The target was a DUF4145 domain-containing protein from Bacteroidales. Its binding site was a helical surface mixing small and hydrophobic residues with charged ones, many of them acidic, and the binder was a 124-residue nanobody. All structures and binding outcomes here were computed, not measured.

Target sequence: MKNIIDVTNEIGKEVDLTLKNNNSGKYYQDTILLYSLIENMLKYLIAQKECWNENSKTVDAAINKENKTGMTVSDSELKVDFDAIREKAFDLNFNNAINKARSLKIITEELKEHLHTIRKRRNDIIHQLYLFENRNDAEKMRTELELPAAVMAELVPIFERLLFDLIGFTPEDLPEIFEPLTK

Starting nanobody: QVQLVESGGGLVQAGDSLTLSCAASGRFFFINAVGWFRQHPGKEREFVASIKWSTDDTYYADSVKGRFTISRDDVKNMVYLQMNSLKPEDTAVYYCAAGGAYFGKNRPEDYAYWGQGTQVTVSS

Structure prediction before any mutation:
Amino acid sequence: MKNIIDVTNEIGKEVDLTLKNNNSGKYYQDTILLYSLIENMLKYLIAQKECWNENSKTVDAAINKENKTGMTVSDSELKVDFDAIREKAFDLNFNNAINKARSLKIITEELKEHLHTIRKRRNDIIHQLYLFENRNDAEKMRTELELPAAVMAELVPIFERLLFDLIGFTPEDLPEIFEPLTK
Amino acid sequence: QVQLVESGGGLVQAGDSLTLSCAASGRFFFINAVGWFRQHPGKEREFVASIKWSTDDTYYADSVKGRFTISRDDVKNMVYLQMNSLKPEDTAVYYCAAGGAYFGKNRPEDYAYWGQGTQVTVSS
Repeated sequence: MKNIIDVTNEIGKEVDLTLKNNNSGKYYQDTILLYSLIENMLKYLIAQKECWNENSKTVDAAINKENKTGMTVSDSELKVDFDAIREKAFDLNFNNAINKARSLKIITEELKEHLHTIRKRRNDIIHQLYLFENRNDAEKMRTELELPAAVMAELVPIFERLLFDLIGFTPEDLPEIFEPLTK
Repeated sequence: QVQLVESGGGLVQAGDSLTLSCAASGRFFFINAVGWFRQHPGKEREFVASIKWSTDDTYYADSVKGRFTISRDDVKNMVYLQMNSLKPEDTAVYYCAAGGAYFGKNRPEDYAYWGQGTQVTVSS
């Protein structure tokens, strides 16, 4: 599976060209892809944040035990089930993913409001077959693509900042139980 | 990463014109707007002008309307600020910024990417 960074870049380049060229043949698929990307990006951010939090708790507990007992903590005591955390994050629906990202302070209250706005719009246009019925109306379809593209522009810096935070940790300071999500 | 580099600042006389340039490089998609902010000594950054990337709609602070013009070159990923009829109160460090929110206002916190700034000094 391509990693989320490569997928985001591919979709971003395609959406940018579709909008700049007013490419009516691409609006429908790009709109659907972009809503899917936004939802998956949120779930990725949630998974990454929760993996980081749980790993930090495990490392802190190991340090405290070693300080109190003088005994080295085994690798099995440092294991966190990162796959279970990721699976739980990706089982969220869009509504719950937005609220969870806010509760983890990954996004601001204002961005939460913007994400719920596009979630409601997505539900309206997908459930009502709006995109299919209007797929040949370039003006309407451009408008539908521009909305999630604008919200994605708010998310991408957060995603980049999270990756920067991960790169700022040396591998030797963390147990091998934390895997980079970019694989 | 989006990288922004400003150029074109300098020392000019009141009434002169000056053009600032902002070169953008790196990932330049999923950007709502590019704008110019300025910072007077001891003050916070204030909005000057912005251009919405998808529509070319432009926005100006009241203090510069009619004197400043923002424009862009999509092919080169360049944004320009033409500053005419410069006044001593226009003296500041000018910053190029990118990001913006679709629903946002032209506040500094709405922009995620910033250049290092270029000094503009307008003498009497």

Residues are numbered sequentially along each chain, not by an antibody scheme. Initially, the nanobody's CDR1 loop laid F29 and F30 against the target around G12, while its CDR3 reached from target E110 to E160. This design was the first running best.

The F29L/G104S variant, set against the running best, was a far weaker predicted binder. Binder F29 had covered target N9, G12, K13 and D16, while G104 in CDR3 only grazed target E110. The variant could not be placed reliably. Leucine may have been a poor substitute for the flat ring, but the two mutations were not separated.

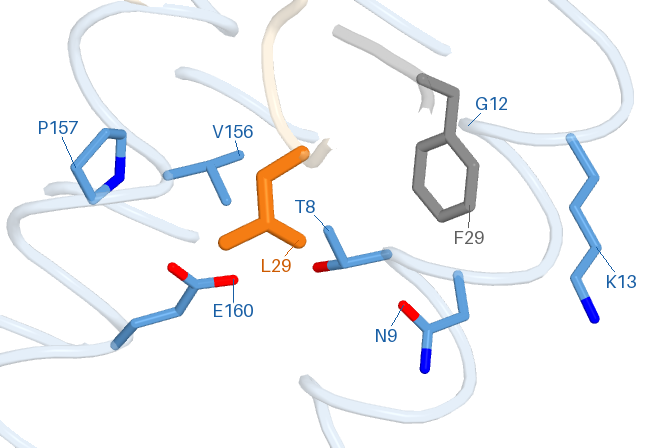
F29L overlaid on the earlier pose near target G12 and K13, with the old side chain gray, the new one orange and target residues blue. In every panel, a dashed line is a polar contact in that particular model; the text goes by what most predictions agree on, which may be fewer bonds.

The N32T/S54L/Y102T variant was predicted to bind much worse. Binder N32 had hydrogen-bonded to the backbone of target A150, Y102 had rested on that same alanine, and S54 had brushed target E146. No dependable pose emerged, perhaps because the short, branched threonines could not preserve the contacts at A150.

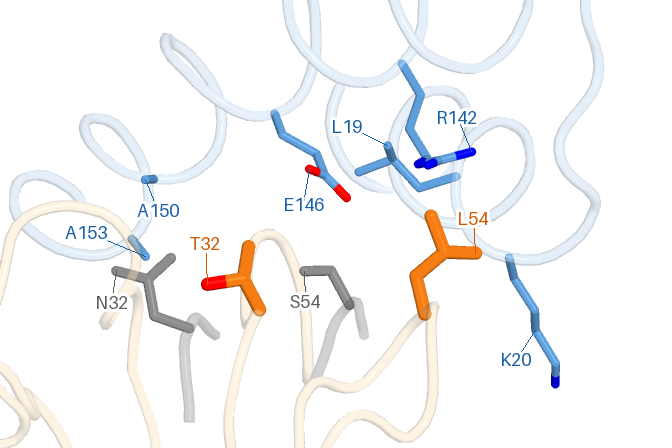
S54L and N32T, with target L19, E146 and A150.

With F29L, F30Y and I31Q in place, predicted binding fell sharply. Binder I31 had hardly reached the target, but F30 had occupied a nonpolar patch formed by target G12, L34, M152, A153 and V156. Burying a tyrosine hydroxyl there could be costly, although three mutations and an uncertain pose left the cause open.

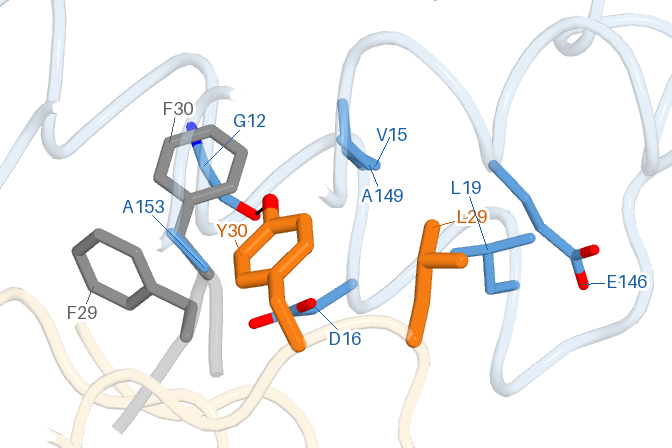
F30Y and F29L, with target G12, V15 and A153.

Computed against the running best, S54R came out positive for binding. Where serine in CDR2 had only skimmed target E146, arginine formed a salt bridge with target D16 and leaned on L19. Its long chain and charged tip apparently suited an acid lying beside a hydrophobic residue. S54R was carried forward.

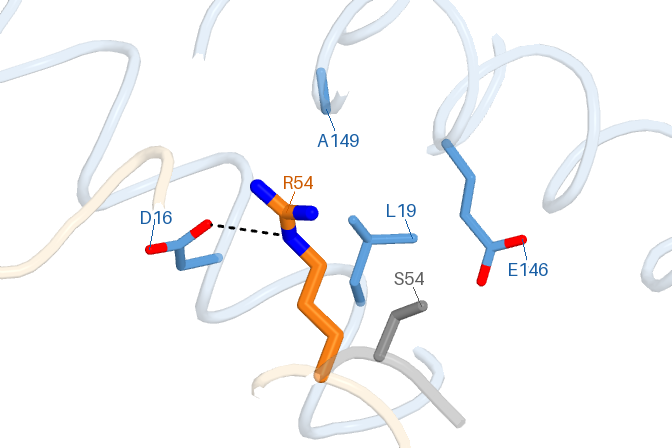
S54R, with target D16, L19 and E146.

The F30R/Y102R change hurt modelled binding badly. It put charges where binder F30 had met the nonpolar patch and Y102 had touched target L147 and A150. The complex became uncertain, plausibly because these surfaces offered little compensation for stripping water from arginine.

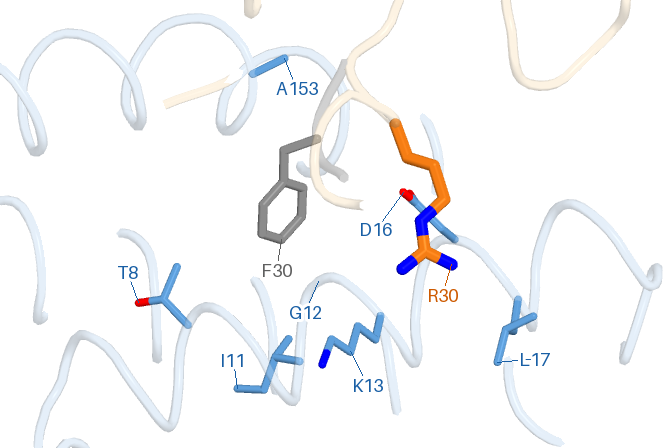
F30R overlaid on the earlier pose, with target G12, D16 and A153.

The I31Y variant was a weaker predicted binder than the running best. Both side chains made only glancing contact with target A153, but the surroundings changed. Binder R27 gained contacts with target I5 and N9, and binder V2 a backbone hydrogen bond to target E160, while binder F29 lost its packing on target N9, G12 and K13. The larger ring seemed to unsettle CDR1 at a cost the new contacts did not repay.

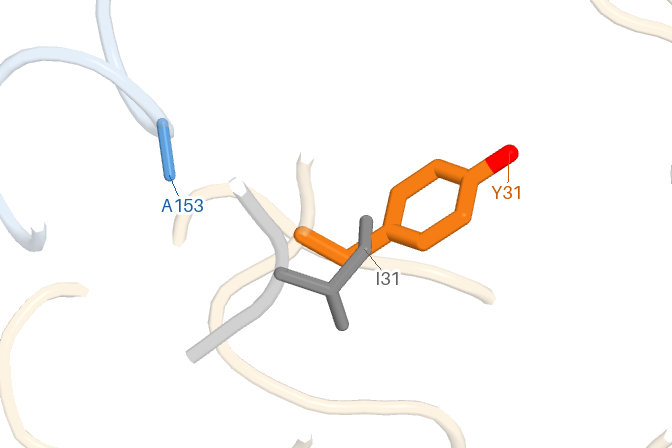
I31Y beside target A153.

The F30S/R107S/Y113P variant was expected to bind far worse. It removed the binder's F30 ring, its R107 salt bridge to target E110, and its Y113 contacts with target P157 and E160. No credible pose remained, and any of these losses could have contributed.

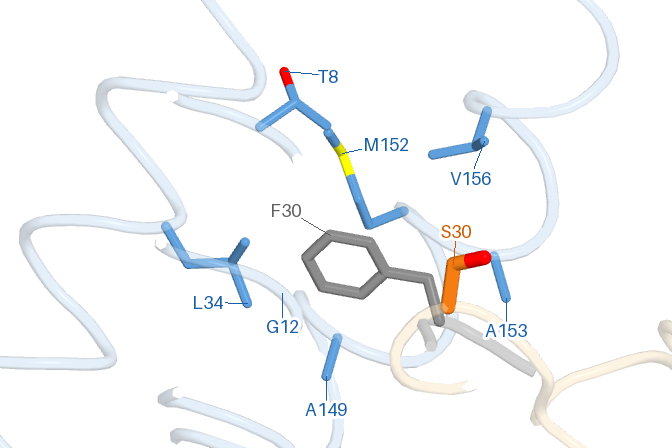
F30S overlaid on the earlier pose, with target L34, M152 and V156.

With A112E alone, predicted binding dropped steeply. The binder's alanine had sat against target P157, and the variant had no reliable placement. A larger, charged side chain probably did not fit where a methyl group had met the proline ring.

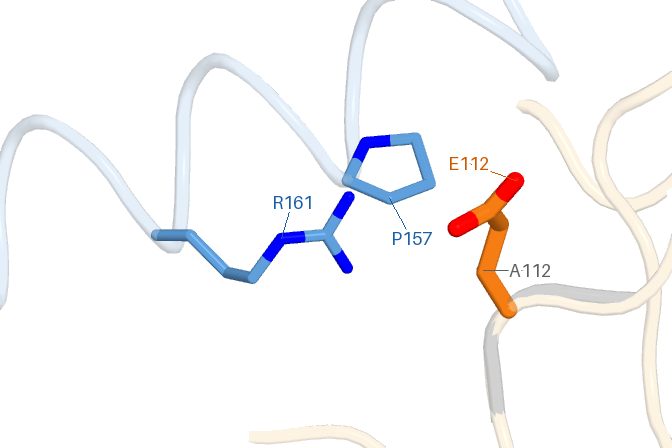
A112E overlaid on the earlier pose, with target P157 and R161.

The computed outcome for A101G/Y102I/R107P was strongly negative for binding. In CDR3, A101 had touched target E154, Y102 had covered target L147 and A150, and R107 had paired with target E110. Losing these side chains, or constraining the loop with proline, might explain why no convincing complex formed.

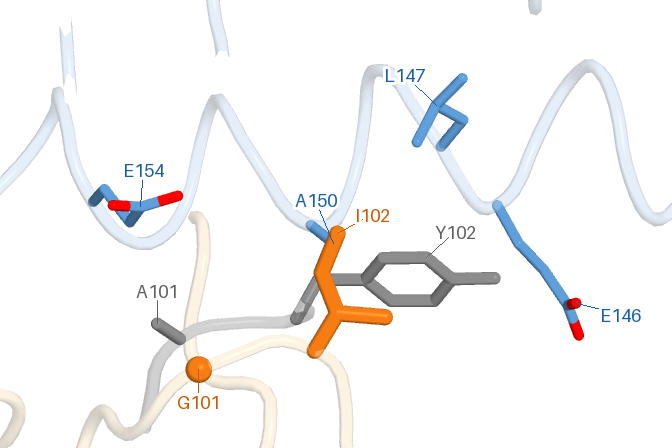
Y102I and A101G overlaid on the earlier pose, with target L147, A150 and E154.

The F28N/G100S change helped predicted binding. Binder F28 had barely reached target D16, whereas N28 settled against target V156, and the new S100 lightly met target A150 and A153. Binder Y102 and F103 gained packing on target E146 and V151, respectively. Meanwhile, binder R27 lost its salt bridge to target E160, and N32 its hold on target A150. Better packing apparently outweighed the lost polar bonds, and both mutations joined the running best.

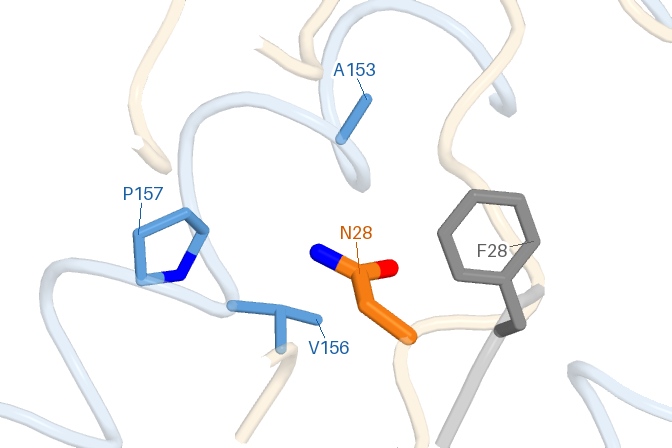
F28N, with the old binder overlaid on the new pose near target A153, V156 and P157.

The W53L/A101G/D110Q variant, set against the running best, was a stronger predicted binder. Binder W53 had only grazed target K20, L53 made no lasting contact, and position 101 now made none as either alanine or glycine. Binder D110, however, had been close to the like charge of target E110, and its replacement hydrogen-bonded to target E154. Trading repulsion for a hydrogen bond was the likeliest explanation, though D110Q was never tested alone. All three mutations were kept.

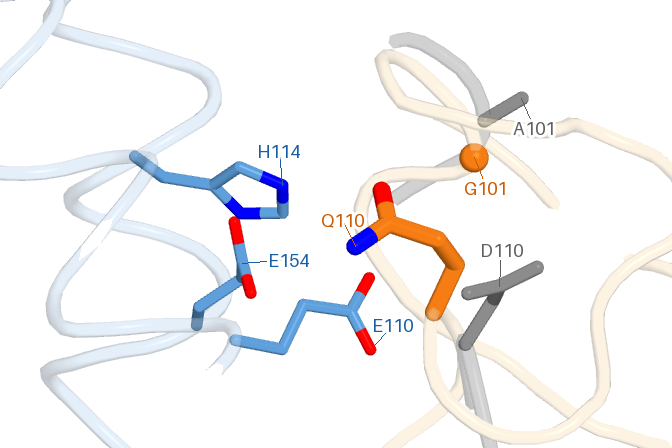
D110Q and A101G, with target E110, H114 and E154.

The R54S/Q110E variant was predicted to bind much worse. Binder S54 still touched target L19 and found a hydrogen bond to R142, but the salt bridge to target D16 was gone. The new glutamate faced two target acids, E110 and E154. Both mutations plausibly worsened the match of charges.

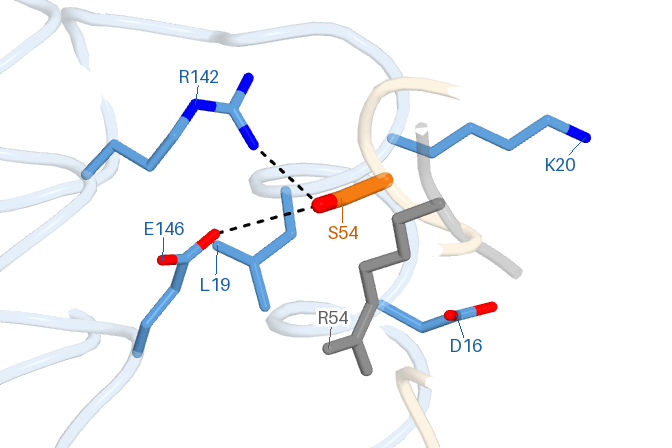
R54S, with target D16, L19 and R142.

With F29L and Y102W in place, modelled binding fell a long way. Binder F29 had lain over target G12 and K13, and Y102 across target E146, L147 and A150. Leucine may have covered too little or tryptophan demanded too much room, but no trustworthy pose distinguished these possibilities.

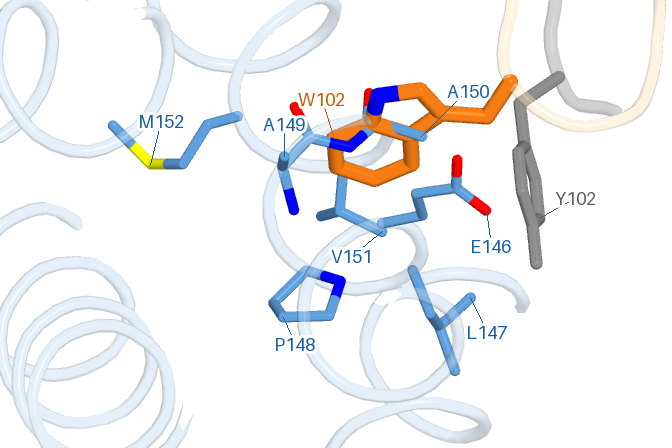
Y102W overlaid on the earlier pose, with target E146, L147 and A150.

Computed against the running best, the double reversion N28F/R54S was strongly negative for binding. Binder residue 28 left target V156, and residue 54 gave up target D16, L19 and K20 for a hydrogen bond to E146. Gains elsewhere, including a salt bridge from binder K52 to target E146, apparently could not compensate.

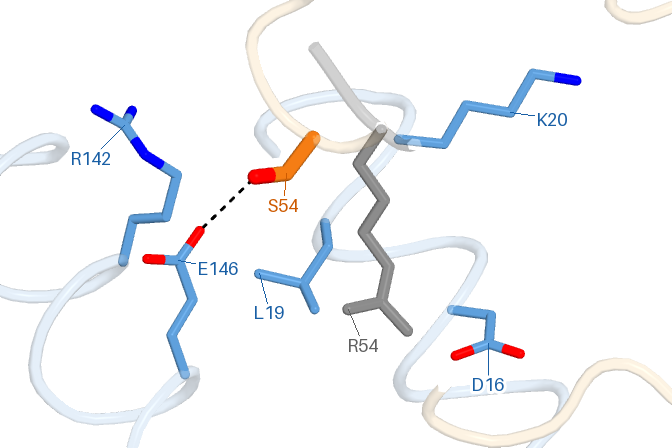
R54S, with target D16, K20 and E146.

The N28A change hurt predicted binding greatly. Alanine lost the contact with target V156 and only brushed D16, the pose shifted, and binder R54 slipped off target K20. This single mutation showed that N28 mattered in the model, perhaps because its amide helped shape CDR1.

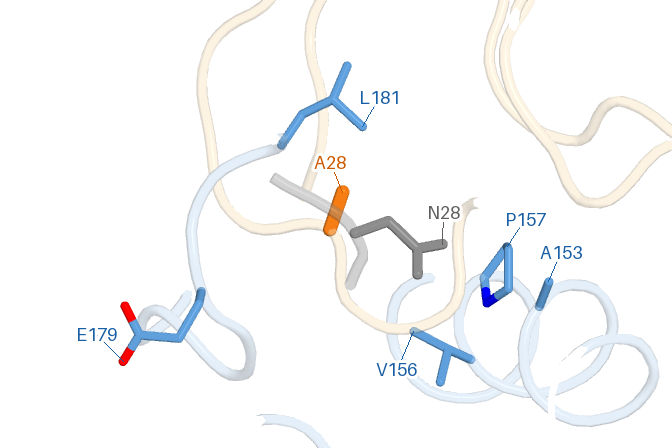
N28A, with target A153, V156 and P157.

The N28F/S100G variant was a far weaker predicted binder than the running best. It removed the side chains resting on target V156 and A150, and its placement was unresolved. This agreed with the earlier gain from the opposite pair of mutations.

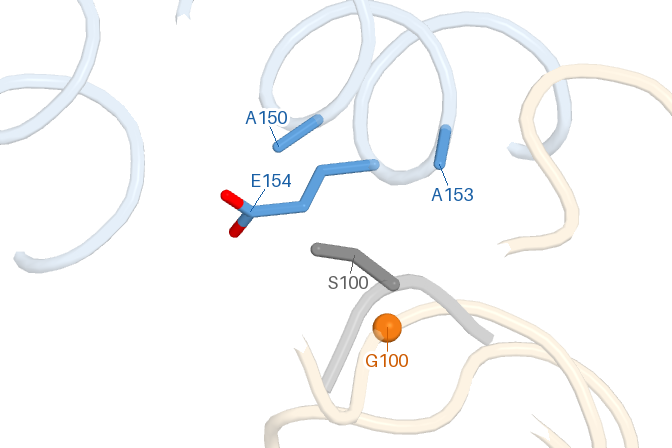
S100G overlaid on the earlier pose, with target A150, A153 and E154.

The F29Y/F30T/I31L variant was expected to bind much worse. Binder F29 had covered target G12 and K13, I31 was still peripheral, and F30 had extended its patch to target V15 and A149. Threonine was probably too small to fill that space, but the variant gave no clear pose and the other mutations may have shared the blame.

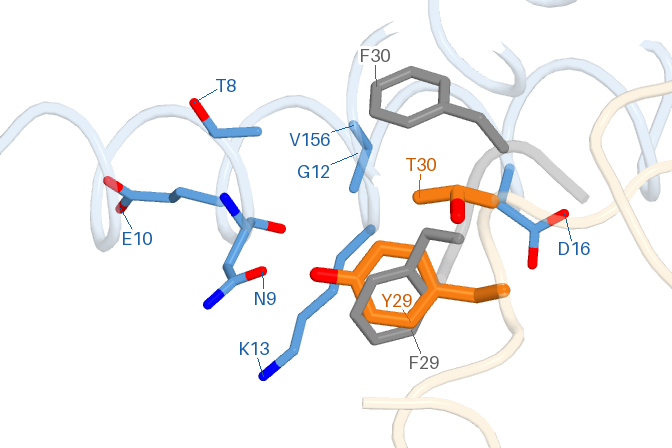
F30T and F29Y overlaid on the earlier pose, with target G12, K13 and V156.

The overall best design carried F28N, W53L, S54R, G100S, A101G and D110Q. It was predicted to bind far better than the start, with a confidently modelled interface.

Final nanobody: QVQLVESGGGLVQAGDSLTLSCAASGRNFFINAVGWFRQHPGKEREFVASIKLRTDDTYYADSVKGRFTISRDDVKNMVYLQMNSLKPEDTAVYYCAAGSGYFGKNRPEQYAYWGQGTQVTVSS

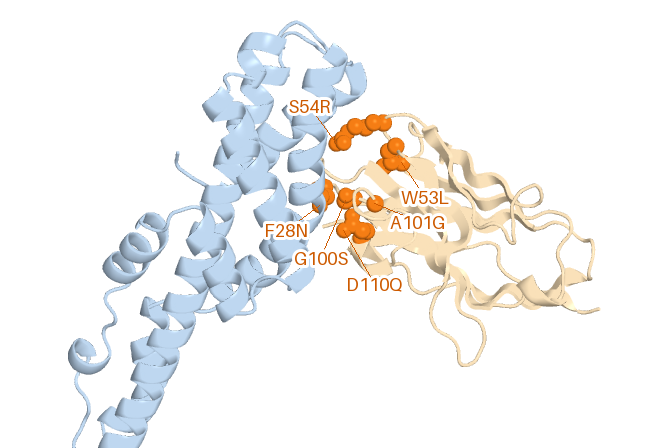
The final complex, with the target pale blue, the binder pale orange and side chains that differ from the start as orange spheres.

Against this target, the predictions favored aromatic packing supported by well-matched polar residues. Binder F30 filled the nonpolar patch around target L34 and M152, F29 covered target G12 and K13, and Y102 and F103 lay around target L147. Every variant altering binder position 29, 30 or 102 fared far worse, though each carried several mutations. The preferred binder also had asparagine at 28 against target V156, serine at 100 against target A150, and a small alanine at 112 that shared target P157 with Y113.

For the target's acids, the predictions favored positive or neutral partners on the binder: R54 for target D16, R107 for target E110, Q110 for target E154 and Y113 for target E160. They argued against glutamate at binder positions 110 and 112, small or charged replacements for the rings at 30 and 102, tyrosine at 31, and giving up N28 or R54.